Nanobody variants against a four helix bundle protein

The surface that the nanobody covered on this four helix bundle protein was mostly helical. It ran from an aromatic patch near the N-terminus to a hydrophobic stretch of the C-terminal helix, with basic side chains at its edges.

Target sequence: MSSNFKDNFSKRVYDYAVNIINFTKKLPNDPNTQILARQLLRSGTSVTANITEAQAASSKKDYINFYLHALKSANETKLWLNLLKDTLDRFPVGVESIIDETIEISKILGASVITMKKSLQK

Starting nanobody: QLQLVESGGGLVQAGGSLRLSCTASGSTLLMGWFRQGPGKEREFVAYIAGGDSTTYYADSVKGRFTISRDNAKNTLYLQMNSLKSEDTAVYYCAALSVSDEGKEVWGKGTRVTVSS

All structures, and all effects on binding, were computed rather than measured. Numbering is sequential along each chain and follows no antibody scheme.

At the start, binder F34, Y47, L96 and E104 surrounded target F5, while binder Y47 and Y56 met target R12. The CDR1 and CDR2 loops lay against the C-terminal helix, and CDR3 reached target K60 and Y63. Each mutant was made from the best design so far, called the parent.

Introduced into the starting design, S53D/V98A/E101P produced a large gain in predicted binding. In CDR3, P101 kept the glutamate's packing against target K60 and Y63, gave up target S59 and a hydrogen bond, and reached target M116. The backbone of binder A98 hydrogen-bonded to target S119, while binder D53 made no lasting contact. Proline may have stiffened the loop, but no swap was isolated. All three were carried forward.

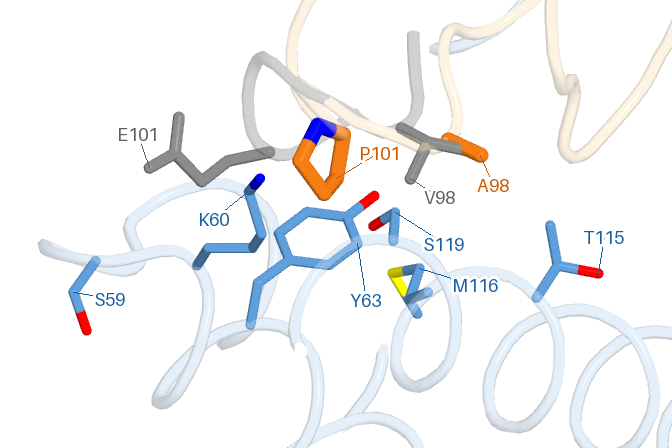
Binder E101P and V98A near target K60, Y63, M116 and S119, with old side chains gray, new ones orange and target residues blue. In every panel, a dashed line is a polar contact in that particular model; some don't hold up in repeat predictions, and the text doesn't count them.

Per the model, binding after Y56E/E104V moved sharply downward relative to the parent. The mutant could not be placed reliably on the target. In the parent, binder Y56 had lain against target R12, and binder E104 had hydrogen-bonded to the backbone of target F5 and K6. A valine side chain cannot make those bonds, though losing the aromatic ring may also have mattered.

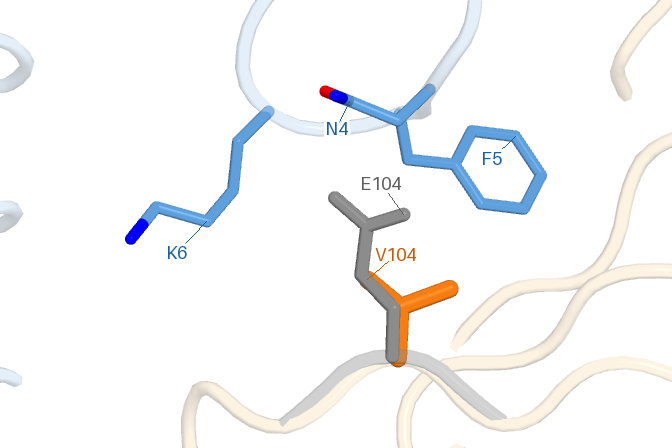
Binder E104V, laid onto the parent's pose, beside target N4, F5 and K6.

With L29Y, predicted binding came out much stronger than for the parent, and this mutant took its place. The CDR1 leucine had rested on target S112, T115 and M116. Tyrosine kept these, extended to target Y67 and hydrogen-bonded to target Y63, so bridging to a second helix probably contributed to the gain.

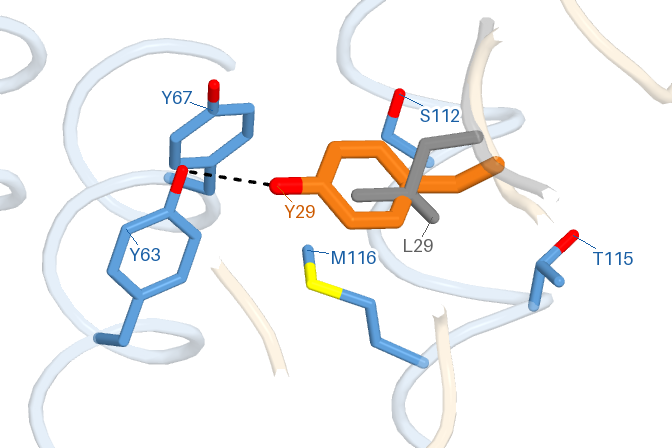
Binder L29Y among target Y63, Y67, S112, T115 and M116.

In this new parent, A98Y/D100Q produced a large loss in computed binding. No dependable complex emerged. Binder A98 had sat against target T115 and M116, whereas binder D100 had only grazed target K60. A tyrosine may have been too bulky for the alanine's place, but the two CDR3 swaps were not separated.

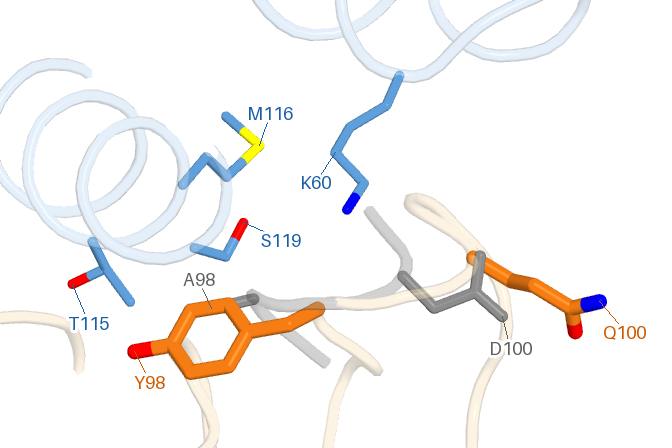
Binder A98Y and D100Q near target K60, T115, M116 and S119.

Modelled binding after D52S/D53G/P101F fell far below the parent's. Binder P101 had touched target K60, Y63, I64 and M116. Phenylalanine kept only K60 of these, adding target S59 and a backbone hydrogen bond to target K6, and new contacts elsewhere did not compensate. Binder positions 52 and 53 hardly met the target before or after, so any effect of theirs was probably indirect.

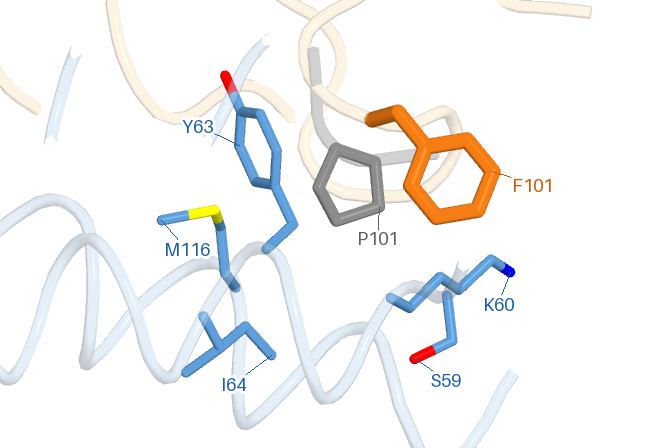
Binder P101F with target S59, K60, Y63, I64 and M116.

With Y29I/A98V/E104D, predicted binding came out much weaker than for the parent. The pose was too uncertain to read. Isoleucine could not supply the tyrosine's hydrogen bond to target Y63, and valine added bulk beside target T115 and M116. Aspartate, one methylene shorter than glutamate, may have fallen short of the backbone of target F5 and K6.

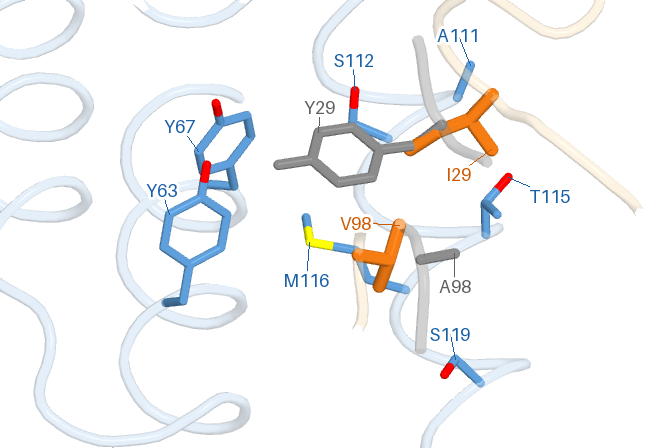
Binder Y29I and A98V near target Y63, Y67, T115 and M116.

Introduced into the parent, A95W/E104Y produced a large loss in predicted binding. Again there was no trustworthy pose. Binder A95 had only brushed target F5, and a tryptophan at the base of CDR3 could have disturbed the nanobody's own packing. The tyrosine, meanwhile, removed the carboxylate that had held the backbone of target F5 and K6.

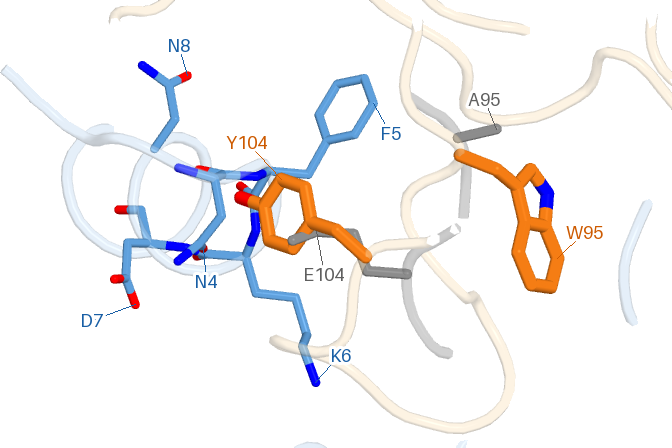
Binder E104Y and A95W, laid onto the parent's pose, beside target N4 through N8.

Per the model, binding after L96I moved steeply downward. Both isomers packed against target F5, so the local contacts did not explain the drop. Farther away, binder Y29 lost target Y67 and binder P101 lost target I64. Branching closer to the backbone may have shifted CDR3 and the seating of the whole nanobody.

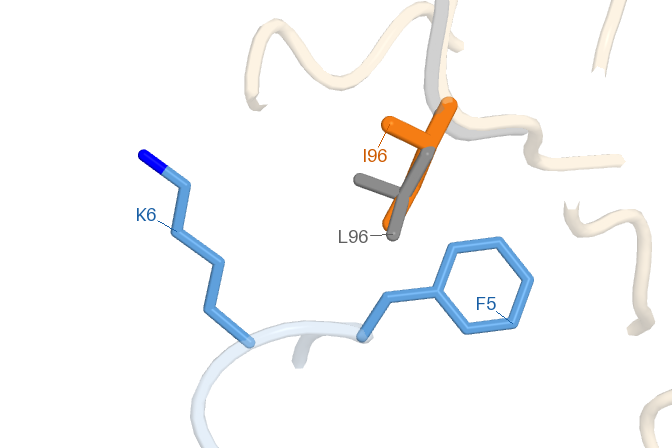
Binder L96I next to target F5 and K6.

With Y29L/L30Q/A49Y, computed binding came out far weaker than for the parent. Returning to leucine gave up target Y63 and Y67, undoing an earlier gain, while binder Q30 still touched target F5. Binder Y49 kept target I108 and reached target F9 and R12, but perhaps crowded its neighbors. Binder Y47 and R42 lost their hydrogen bonds to target R12 and S3, respectively, and binder T54 came off target I108.

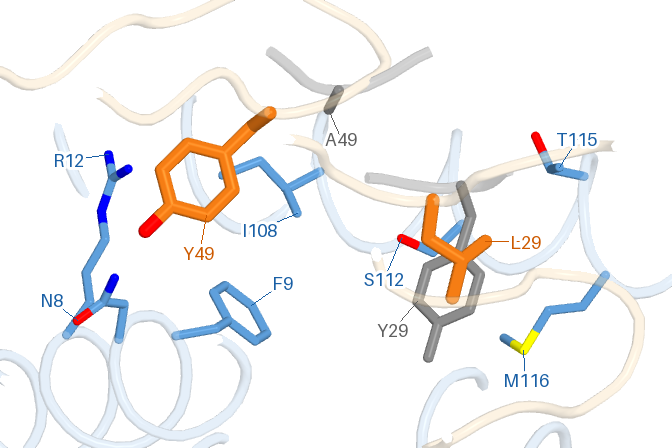
Binder Y29L and A49Y with target F9, R12, I108, S112, T115 and M116.

In the parent, Y29I/T54V produced a gain in predicted binding, and both swaps were carried forward. Binder I29 held target S112, T115 and M116 but no longer reached target Y63 or Y67. In CDR2, T54 had touched only target I108, whereas valine also lay against target E104 and K107, plausibly along their aliphatic stems. The tyrosine's hydrogen bond was evidently dispensable in this combination.

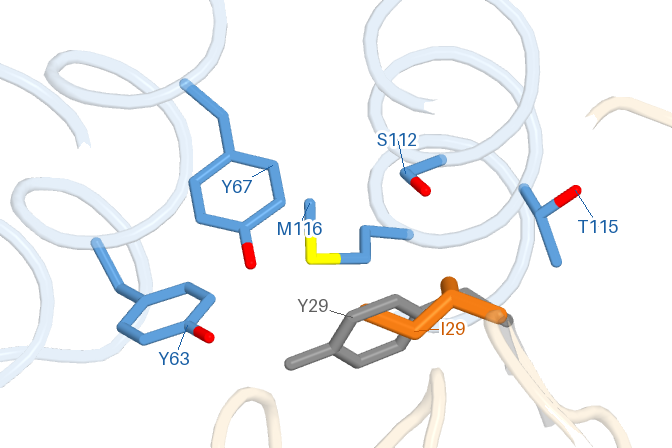
Binder Y29I among target Y63, Y67, S112, T115 and M116.

Modelled binding after D53S/V54T/A98V moved sharply downward from this new parent. Binder T54 lost target K107, and binder S53 had no consistent partner. Binder V98 kept target T115 and made a backbone hydrogen bond to target K60, but binder I29 lost its own contact with T115, as though the larger residue had displaced it.

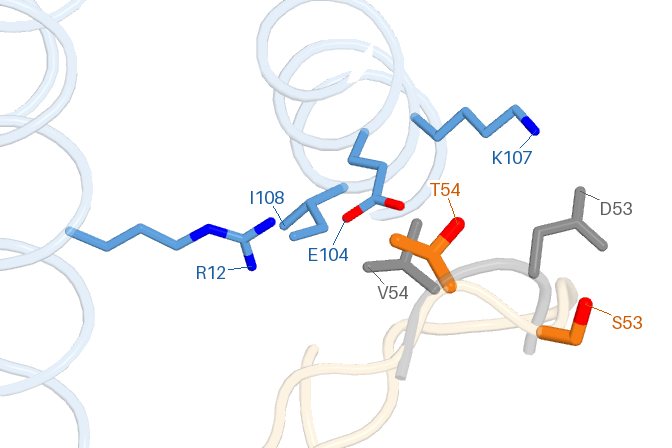
Binder V54T and D53S near target R12, E104, K107 and I108.

With V54T alone, predicted binding came out weaker than for the parent. Threonine retained target I108 but let go of target E104 and K107. The two side chains are nearly the same shape, differing by a hydroxyl in place of a methyl, so this spot appeared to prefer a nonpolar group. The comparison showed that the valine contributed in its own right.

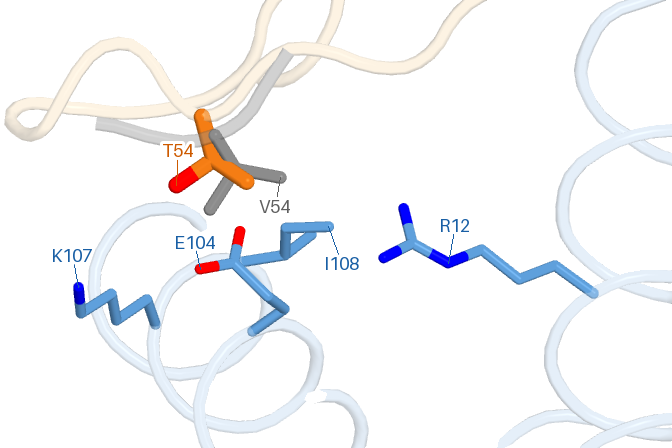
Binder V54T beside target R12, E104, K107 and I108.

Introduced into the parent, V54S/S99D produced a loss in computed binding. Serine traded the valine's packing for a hydrogen bond to target E104. Binder D99 hydrogen-bonded to target S119, which the original serine had only skimmed, and the backbone of binder A98 bonded to target K60 and S119. These polar contacts, which must compete with water, apparently did not repay the lost packing.

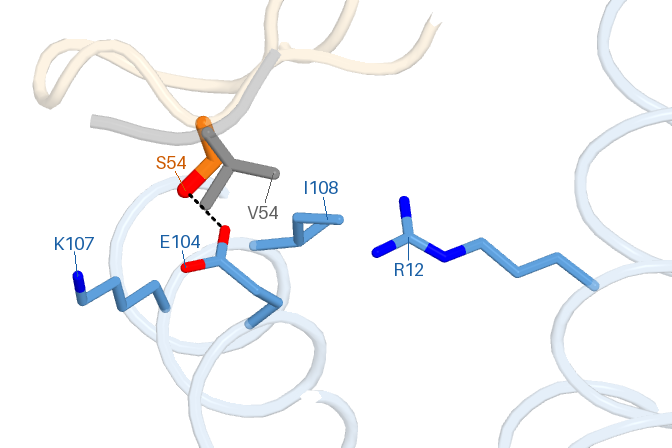
Binder V54S beside target R12, E104, K107 and I108.

Per the model, binding after G50S/L96T moved downward. Binder S50 gained a hydrogen bond to target T115, but its neighbor A49 came away from target I108. Binder T96 still touched target F5, though a small polar residue would be expected to cover that ring less well than leucine. Either swap could have been responsible.

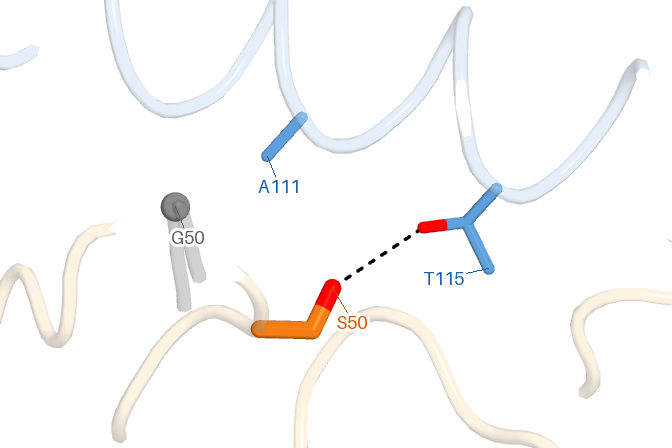
Binder G50S near target A111 and T115, with the parent laid onto the mutant's pose.

With I29E/G51P/Y56F, predicted binding came out much weaker than for the parent. The glutamate left target S112, T115 and M116 for target A111 and I114 and a salt bridge with target K118, suggesting that a charge did not suit the original site. Binder V54 lost target I108, and binder A98 lost target T115. Binder F56 still lay on target R12, while binder P51 found no stable contact and may have distorted CDR2.

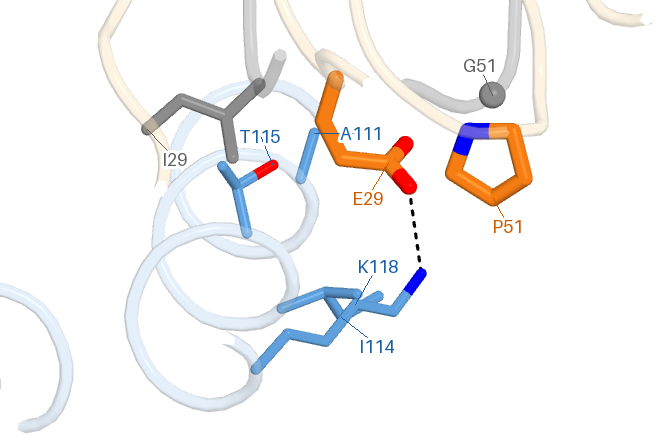
Binder I29E and G51P near target A111, I114, T115 and K118, with the parent laid onto the mutant's pose.

In the parent, S27T/A98Y produced a large loss in predicted binding. Binder position 27 stayed at the fringe of target T115 and S119 with either residue. Binder Y98 packed against target M116 instead of T115, and binder P101 lost its contact with that methionine. Crowding within CDR3 was the likelier cause, although the tyrosine was not tested alone.

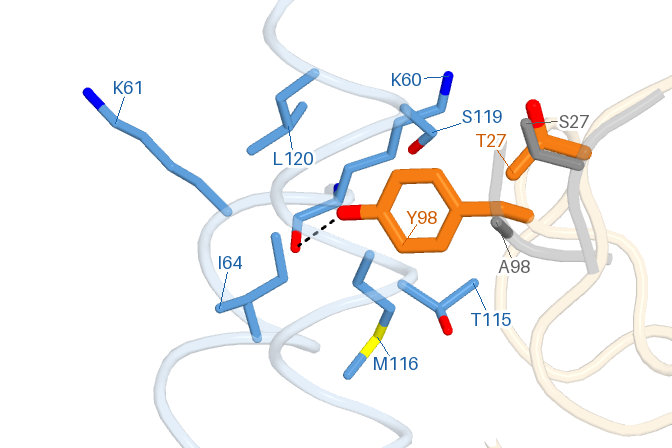
Binder A98Y and S27T near target K60, T115, M116 and S119, with the parent laid onto the mutant's pose.

Modelled binding after G32E/Y56F/E104D dropped far below the parent's. The mutant had no well-defined placement. Binder G32 had sat at the edge of target F5, where a glutamate would bring both bulk and charge toward the ring. Aspartate again shortened the side chain that held the target backbone, while phenylalanine removed only a hydroxyl near target R12.

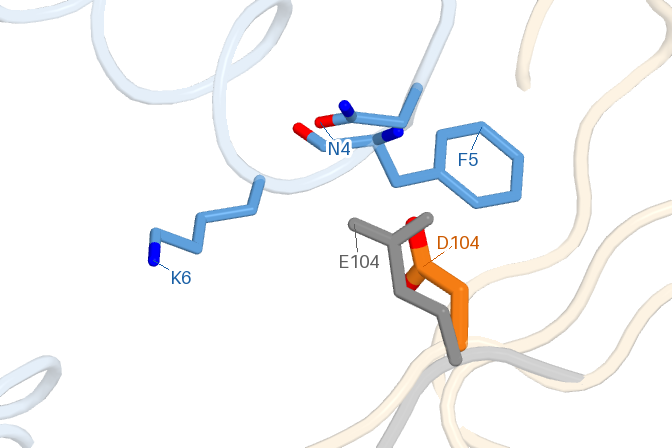
Binder E104D, laid onto the parent's pose, beside target N4, F5 and K6.

The best design overall was the Y29I/T54V mutant, which differed from the start by L29I/S53D/T54V/V98A/E101P. Its predicted binding was far stronger than the starting nanobody's, and its interface was modelled with confidence.

Final nanobody: QLQLVESGGGLVQAGGSLRLSCTASGSTILMGWFRQGPGKEREFVAYIAGGDDVTYYADSVKGRFTISRDNAKNTLYLQMNSLKSEDTAVYYCAALSASDPGKEVWGKGTRVTVSS

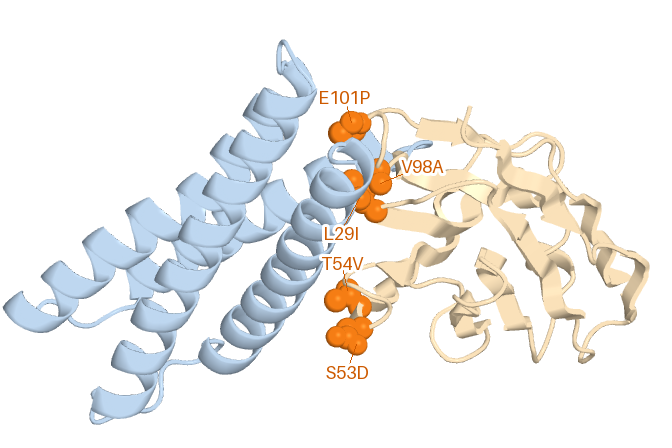
The final complex, with the target pale blue, the binder pale orange and the side chains that differ from the start as orange spheres.

Taken together, the predictions favored a binder that enclosed target F5 with F34, Y47, A94 and L96, and even isoleucine was a poor substitute for that leucine. They favored glutamate at binder position 104, hydrogen-bonded to the backbone at the start of the target's first helix. Every mutant that replaced it lacked a reliable pose, although each carried other swaps too. Binder Y47 and Y56 held target R12, while binder R42 and W106 met target S3 and N4.

Along the C-terminal helix, the predictions favored close, largely nonpolar packing: isoleucine or tyrosine at binder position 29 against target S112, T115 and M116, and valine at binder position 54 against target E104, K107 and I108. Alanine at binder positions 49 and 98 and proline at 101 also went with better predicted binding, though only combined swaps supported them. The things to avoid were bulk at those three positions, charge at binder position 29, a polar residue at 54, and trading hydrophobic packing for extra hydrogen bonds.